Interviewer: What surface does this antibody Fv cover?

Designer: An aromatic sheet face and its neighboring loops, edged with lysines, on a cold shock domain-containing protein from the DPANN group. The structures and binding effects, however plausible, are computed rather than measured.

Interviewer: The target sequence is: MEGTVKWFNQAKGFGFLTGDDGQEYFVHHSQVSKGAFLKEQSRISFDVKDTEKGKQAQNVSLKQEAAAEDEVAAE

The starting Fv is: VH: QVQLVQSGPEVKKPGASVKVSCKASGYTSDYSVFSWVRQAPGQGLEWLGWILPKIQYTNYAQKFQGRVTMTTDTSTSTASMELRSLRSDDTAVYYCAREEQFTVEDDYGEIVSGMDPWGQGTLVTVSS VL: DIQMTQSPVSLSASVGDRVTITCRASQSVSNNLNWYQQKPGRAPKLLIYYTSYLHTGGPSRFSGRGSETEFSLTISSLQPEDFATYYCQQEYIESITFGQGTKLEIK

This is the structural model for those sequences.
Amino acid sequence: MEGTVKWFNQAKGFGFLTGDDGQEYFVHHSQVSKGAFLKEQSRISFDVKDTEKGKQAQNVSLKQEAAAEDEVAAE
Amino acid sequence: QVQLVQSGPEVKKPGASVKVSCKASGYTSDYSVFSWVRQAPGQGLEWLGWILPKIQYTNYAQKFQGRVTMTTDTSTSTASMELRSLRSDDTAVYYCAREEQFTVEDDYGEIVSGMDPWGQGTLVTVSS
Amino acid sequence: DIQMTQSPVSLSASVGDRVTITCRASQSVSNNLNWYQQKPGRAPKLLIYYTSYLHTGGPSRFSGRGSETEFSLTISSLQPEDFATYYCQQEYIESITFGQGTKLEIK
């Protein structure tokens, strides 16, 4: 599945993703590709896992991260 | 405004367990963690762990692994910390604190946090 | 665990003085460092987060700086209400540790 990072707290080692299905997924840093730096709105791919505590993301990797993806607002 | 009100002081014997509760009022965020921090008399601050209420995800300081359990009850807005196998050097004031999240203006989507507010503290005395 | 060492352990100063307290980490914590103020008999209060951001309602005379392993808290003109114990706190790679504290006393 693909989606975007909602937020990720690097120090705490967890965050949440919004999948392209519109659902929210918990992500632990152990499930993130080595060297990947997750930021708000990063485009990612991941595997879905439903658990008793909610939806979780596994095998999270960056799809792309470029300054050209910044929306050009009237600045 | 969030206020944290903790349970009253406890006196325990070595080997016993203690459970300290922390009730939040005026707060509804699912994404904020709650930390537990203690302070022995005349000493500095020592972190025990935090819990994310949304999924009951815990992170304990290694020193307390196996002795501490943190839980939350969202229906009562209450966080609890249980410390087992008490020793006399566990005598301390135990604080709960909410971790407020902040977005750094110059970092795209980076989230940082700090402990605010804190509960009033709960004195736990362990003596034989 | 990442060790946080504050210097000095205690400090005497007069109202109006400029005061600097330092905090050193045993390894890099990036900018993940907070400062807390604690008055006797009270819970700590968040003062500065992420090295240099003054928490809402904090006095502008407080400022923080540093990165990686070396950090400082500066009070530009000490006020009577600033006499307290100050703690630095790191959070990096799922670990939280505090410095041992710096007690700021009136001279």

Numbering is sequential along each chain. Binder residues carry VH or VL; the rest are the target's. What does VH Y31I/W50F/G109L do?

Designer: VH Tyr31 hydrogen-bonds to Lys6 and Glu24 and lies against Trp7 and Phe16; VH Trp50 covers Lys12 and Phe14. The variant is predicted to be damaging. Isoleucine keeps only Trp7 and phenylalanine only Phe14, so reduced coverage may contribute.

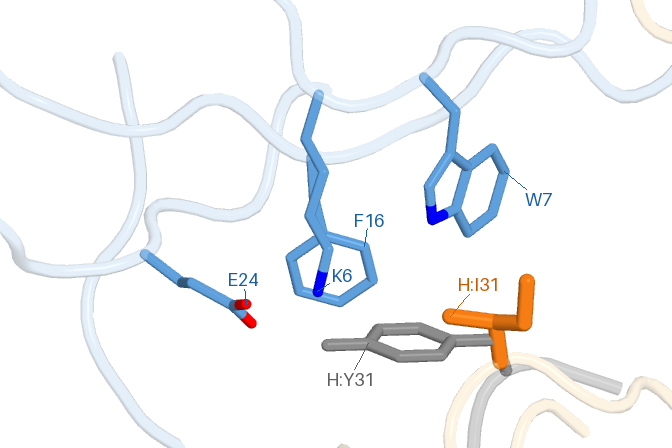
VH Y31I beside Lys6, Trp7, Phe16 and Glu24, with the old side chain gray, the new orange and target residues blue. These views use one predicted model apiece and draw its polar contacts as dashes; the description keeps to bonds found in a majority of the models.

Interviewer: And VH L52A/Y108N with VL E91G?

Designer: VH Leu52 touches Phe14, Phe16 and Phe26, while VL Glu91 salt-bridges Lys12. These mutations are predicted to destabilize the complex greatly. Alanine reaches only Phe14 and the bridge disappears; either loss could matter.

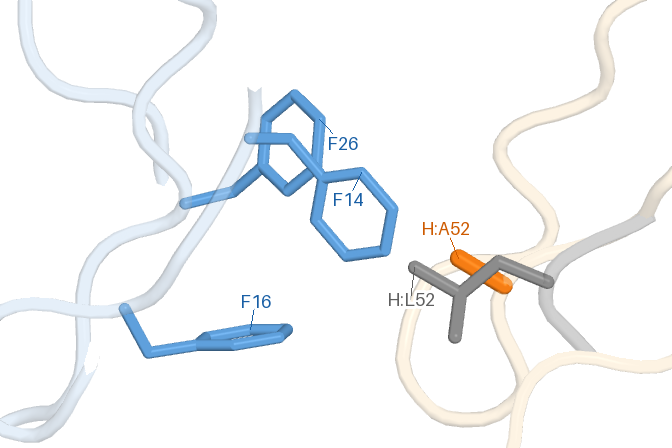
VH L52A beside Phe14, Phe16 and Phe26.

Interviewer: What about VH S113E with VL N32V/E94L?

Designer: VL Glu94 hydrogen-bonds to His28 and His29; the other two only graze the target. The combination is predicted to be damaging. Leucine cannot make those bonds, which may outweigh VH Glu113's new salt bridge to Lys12.

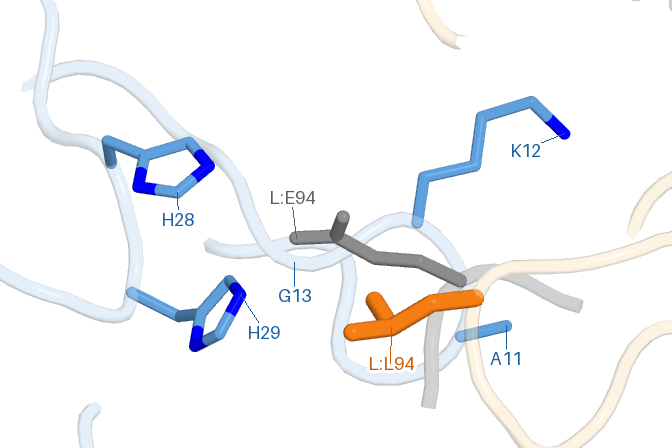
VL E94L near Ala11, His28 and His29.

Interviewer: VH Y31D with VL Y92F/I96R?

Designer: VH Tyr31 bonds to Lys6 and Glu24, and VL Ile96 skims Lys12. Strong destabilization is predicted. Aspartate lands near Glu24, arginine lands near Lys12, and VL Glu91 loses its bridge, suggesting repulsion between like charges.

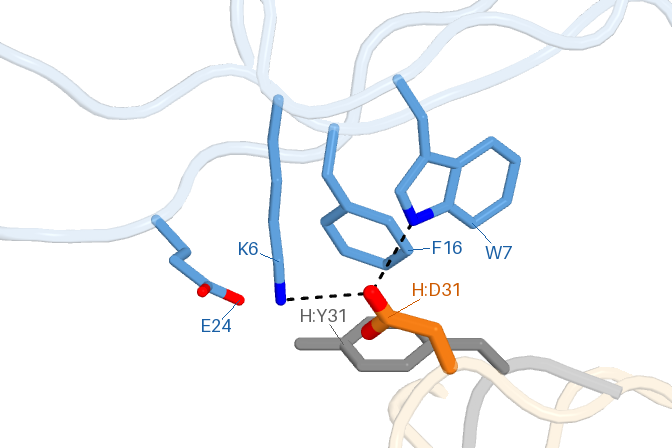
VH Y31D near Lys6, Trp7 and Glu24.

Interviewer: How does VH Y31R/E99D with VL I93L fare?

Designer: Besides that tyrosine, it replaces VH Glu99, which bridges Lys12, and VL Ile93, which brushes Ala11. It is predicted to be advantageous and becomes the incumbent, the base for further mutations. Arginine rests on Trp7, aspartate keeps the bridge, and leucine still brushes Ala11. A cation–π interaction or a better-fitting short acid might help, but neither is isolated.

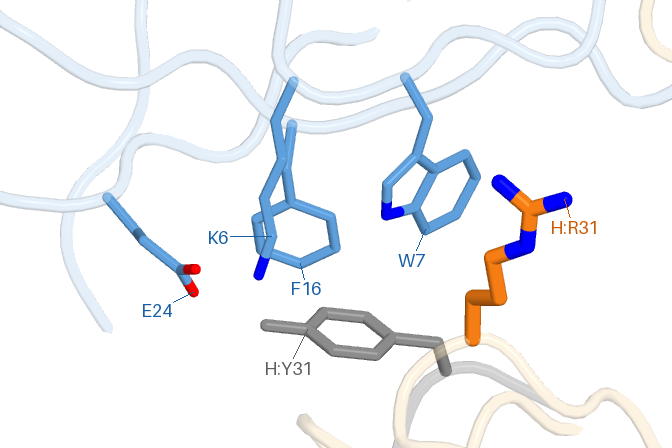
VH Y31R beside Trp7, Phe16 and Glu24.

Interviewer: And VH V33I/L52V/S113A?

Designer: VH Val33 contacts Lys12, VH Leu52 meets Phe14 and Phe16, and VH Ser113 grazes Asn9 and Lys12. The variant is predicted to be severely damaging. Those contacts survive, and although VH Tyr57 leaves Phe14, the contacts hardly explain so large a drop.

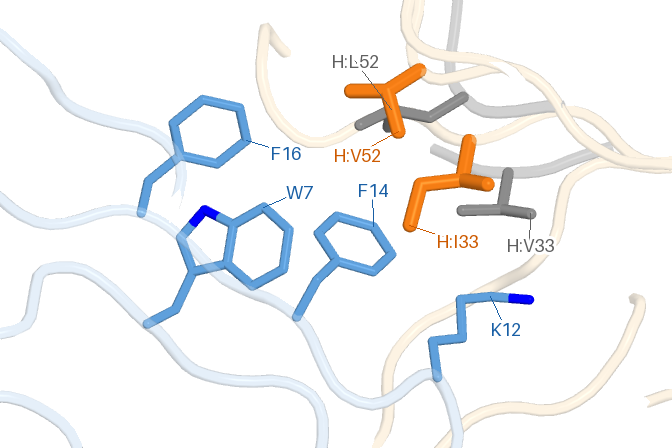
VH V33I/L52V near Lys12, Phe14 and Phe16.

Interviewer: VH E100G with VL N32Y/E91G?

Designer: VH Glu100 has no lasting contact, VL Asn32 skims Ala11, and VL Glu91 bridges Lys12. This is predicted to be tolerated, with no gain, so the incumbent stays. Tyrosine settles against Gln10 and Ala11, and VH Ile111 gains backbone bonds to Gln10, perhaps offsetting the lost bridge.

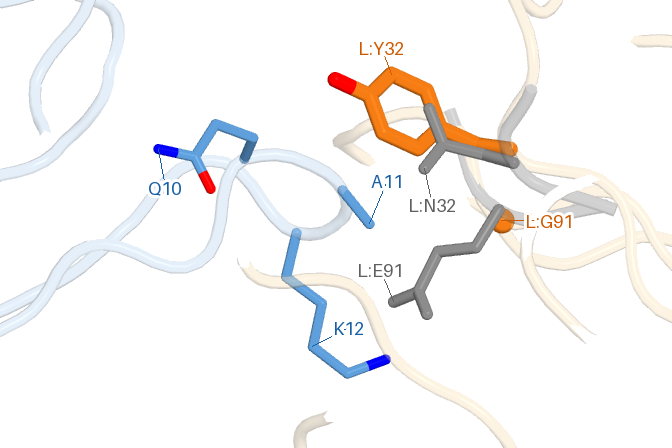
VL N32Y/E91G beside Gln10, Ala11 and Lys12.

Interviewer: What happens with VH I55L/Y108F/S113T?

Designer: VH Ile55 sits on Phe16 and Phe26; the others make glancing contacts. The set is predicted to destabilize the complex. Leucine retains both rings, and the contacts offer no clear cause.

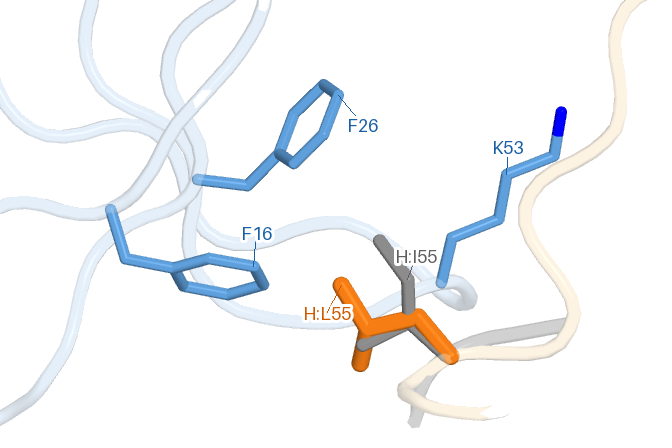
VH I55L near Phe16, Phe26 and Lys53.

Interviewer: VH S113M with VL E91V/E94W?

Designer: The serine lies near Lys12, and the glutamates engage Lys12, His28 and His29. The mutations are predicted to be highly damaging, and no reliable binding arrangement emerges. Exchanging these polar groups for hydrophobic ones probably suits this polar edge poorly.

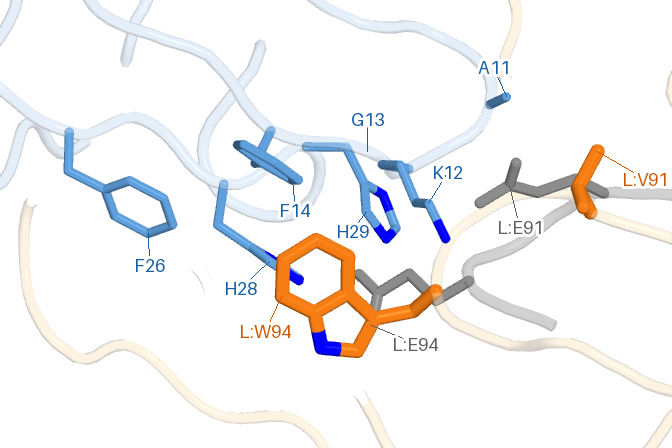
VL E91V/E94W with Lys12, His28 and His29.

Interviewer: And VH D99R with VL Y92Q/E94P?

Designer: VH Asp99 bridges Lys12, VL Tyr92 grazes Ala11, and VL Glu94 bonds to both histidines. The variant is predicted to destabilize the complex severely, and its placement is uncertain. Arginine may repel Lys12, while proline offers no side-chain hydrogen bonds.

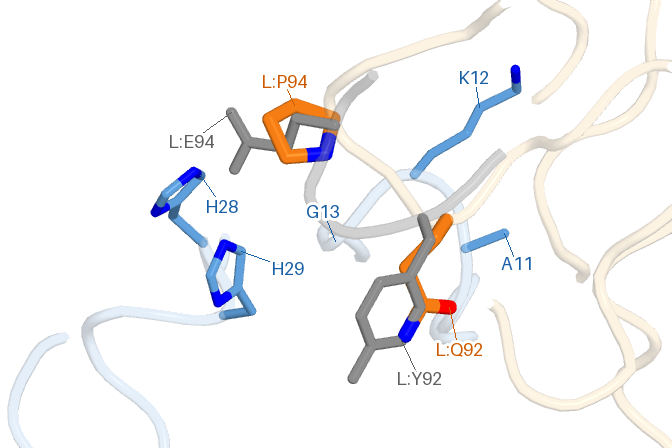
VL Y92Q/E94P overlaid on the incumbent's pose, near Ala11, His28 and His29.

Interviewer: What about VH D99P/I111Y/S113D?

Designer: VH Asp99 pairs with Lys12, VH Ile111 lies against Asn9, and VH Ser113 skims both. These changes are predicted to be damaging. Proline and tyrosine lose those contacts. VH Asp113 picks up both partners, but relocating the acid apparently cannot compensate.

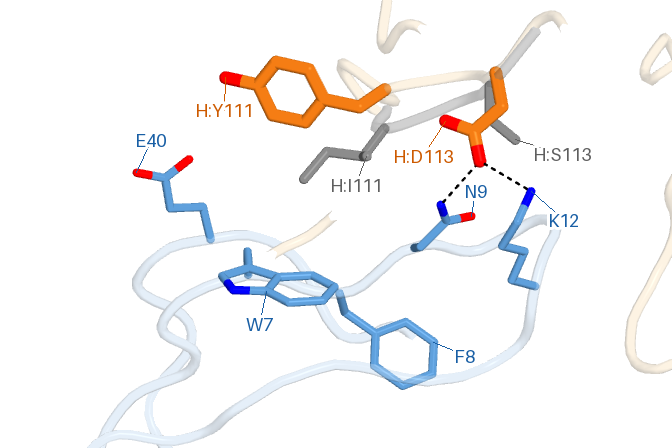
VH I111Y/S113D near Asn9, Lys12 and Glu40.

Interviewer: VH W50D/L52V/Q56E?

Designer: VH Trp50 covers Lys12 and Phe14, VH Leu52 meets Phe14 and Phe16, and VH Gln56 brushes Lys53. A large destabilization is predicted. Valine keeps both rings, but aspartate leaves Phe14 and scarcely reaches Lys12, so losing the broad indole surface is a plausible cause.

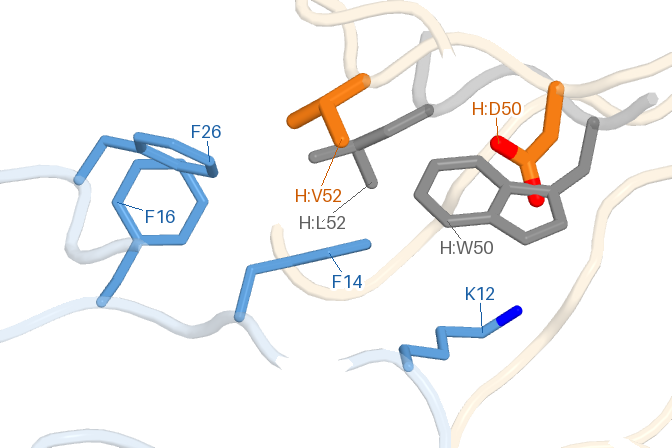
VH W50D/L52V beside Lys12, Phe14 and Phe16.

Interviewer: And VH L52Y with VL E91R/Y92K?

Designer: The leucine contacts Phe14 and Phe16, the glutamate bridges Lys12, and the tyrosine skims Ala11. This is predicted to be very damaging. There is no trustworthy pose to inspect, but added positive charges near Lys12 could repel it.

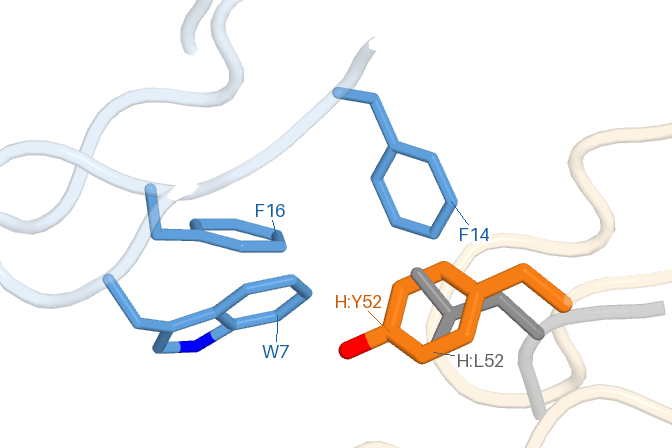
VH L52Y with Trp7, Phe14 and Phe16.

Interviewer: How about VH L52F/Q101S with VL H55Y?

Designer: VH Leu52 holds those same rings, VH Gln101 hydrogen-bonds to Asn9, and VL His55 makes no persistent contact. The variant is predicted to be tolerated, leaving the incumbent in place. Phenylalanine also reaches Trp7, while serine loses the bond. The aromatic patch seems to have room for another ring.

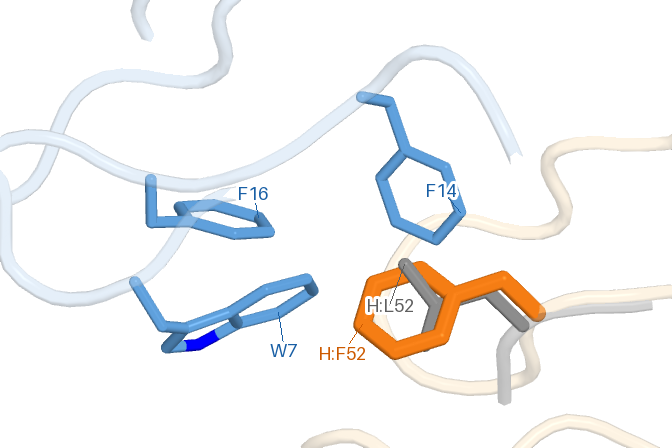
VH L52F beside Trp7, Phe14 and Phe16.

Interviewer: And VH Y57E with VL N32F/E94D?

Designer: VH Tyr57 lies on Phe14 and Phe26, VL Asn32 grazes Ala11, and VL Glu94 bonds to His28 and His29. The mutations are predicted to stabilize the complex and are kept. Glutamate retains Phe26 and bridges Lys53, phenylalanine covers Gln10 and Ala11, and aspartate preserves the histidine bonds. Added charge pairing and loop coverage may share the credit.

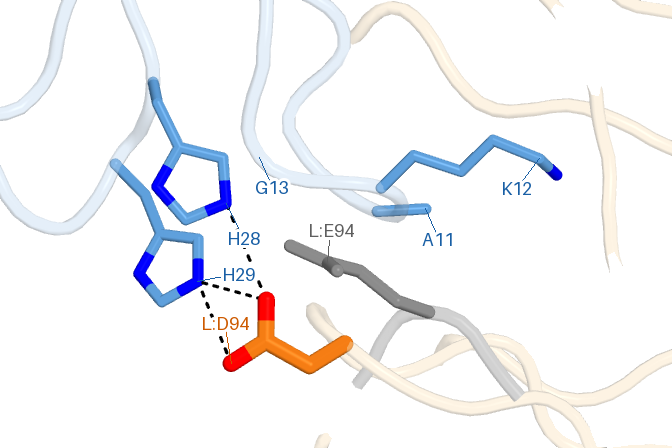
VL E94D near Ala11, His28 and His29.

Interviewer: Which design is best overall?

Designer: The one carrying VH Y31R/Y57E/E99D and VL N32F/I93L/E94D, predicted to bind far better than the start: VH: QVQLVQSGPEVKKPGASVKVSCKASGYTSDRSVFSWVRQAPGQGLEWLGWILPKIQETNYAQKFQGRVTMTTDTSTSTASMELRSLRSDDTAVYYCARDEQFTVEDDYGEIVSGMDPWGQGTLVTVSS VL: DIQMTQSPVSLSASVGDRVTITCRASQSVSNFLNWYQQKPGRAPKLLIYYTSYLHTGGPSRFSGRGSETEFSLTISSLQPEDFATYYCQQEYLDSITFGQGTKLEIK

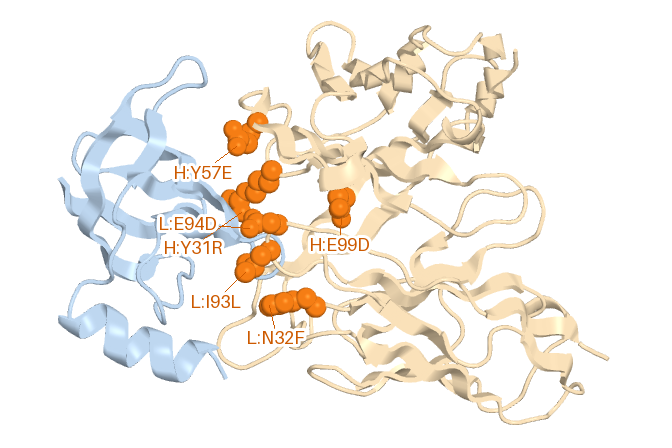
The final complex, with the target pale blue, the binder pale orange and mutated side chains as orange spheres.

Interviewer: What does this target want from a binder?

Designer: Mutations come in groups here, so individual preferences are inferences. The predictions favor hydrophobic cover over Phe14, Phe16 and Phe26: VH Trp50, VH Ile55, and leucine or phenylalanine at VH 52. They also favor VH Arg31 against Trp7 and an aromatic ring at VL 32 against Gln10 and Ala11, with VH Ile111 and VH Ser113 retained beside Asn9.

Around that core, they favor acids: VH 99 and VL 91 for Lys12, VH 57 for Lys53, and VL 94 for the histidines. The VL 91 acid appears dispensable when nearby packing improves. They disfavor positive charges near Lys12, smaller side chains at VH 50 or VH 52, and nonpolar replacements at VL 94.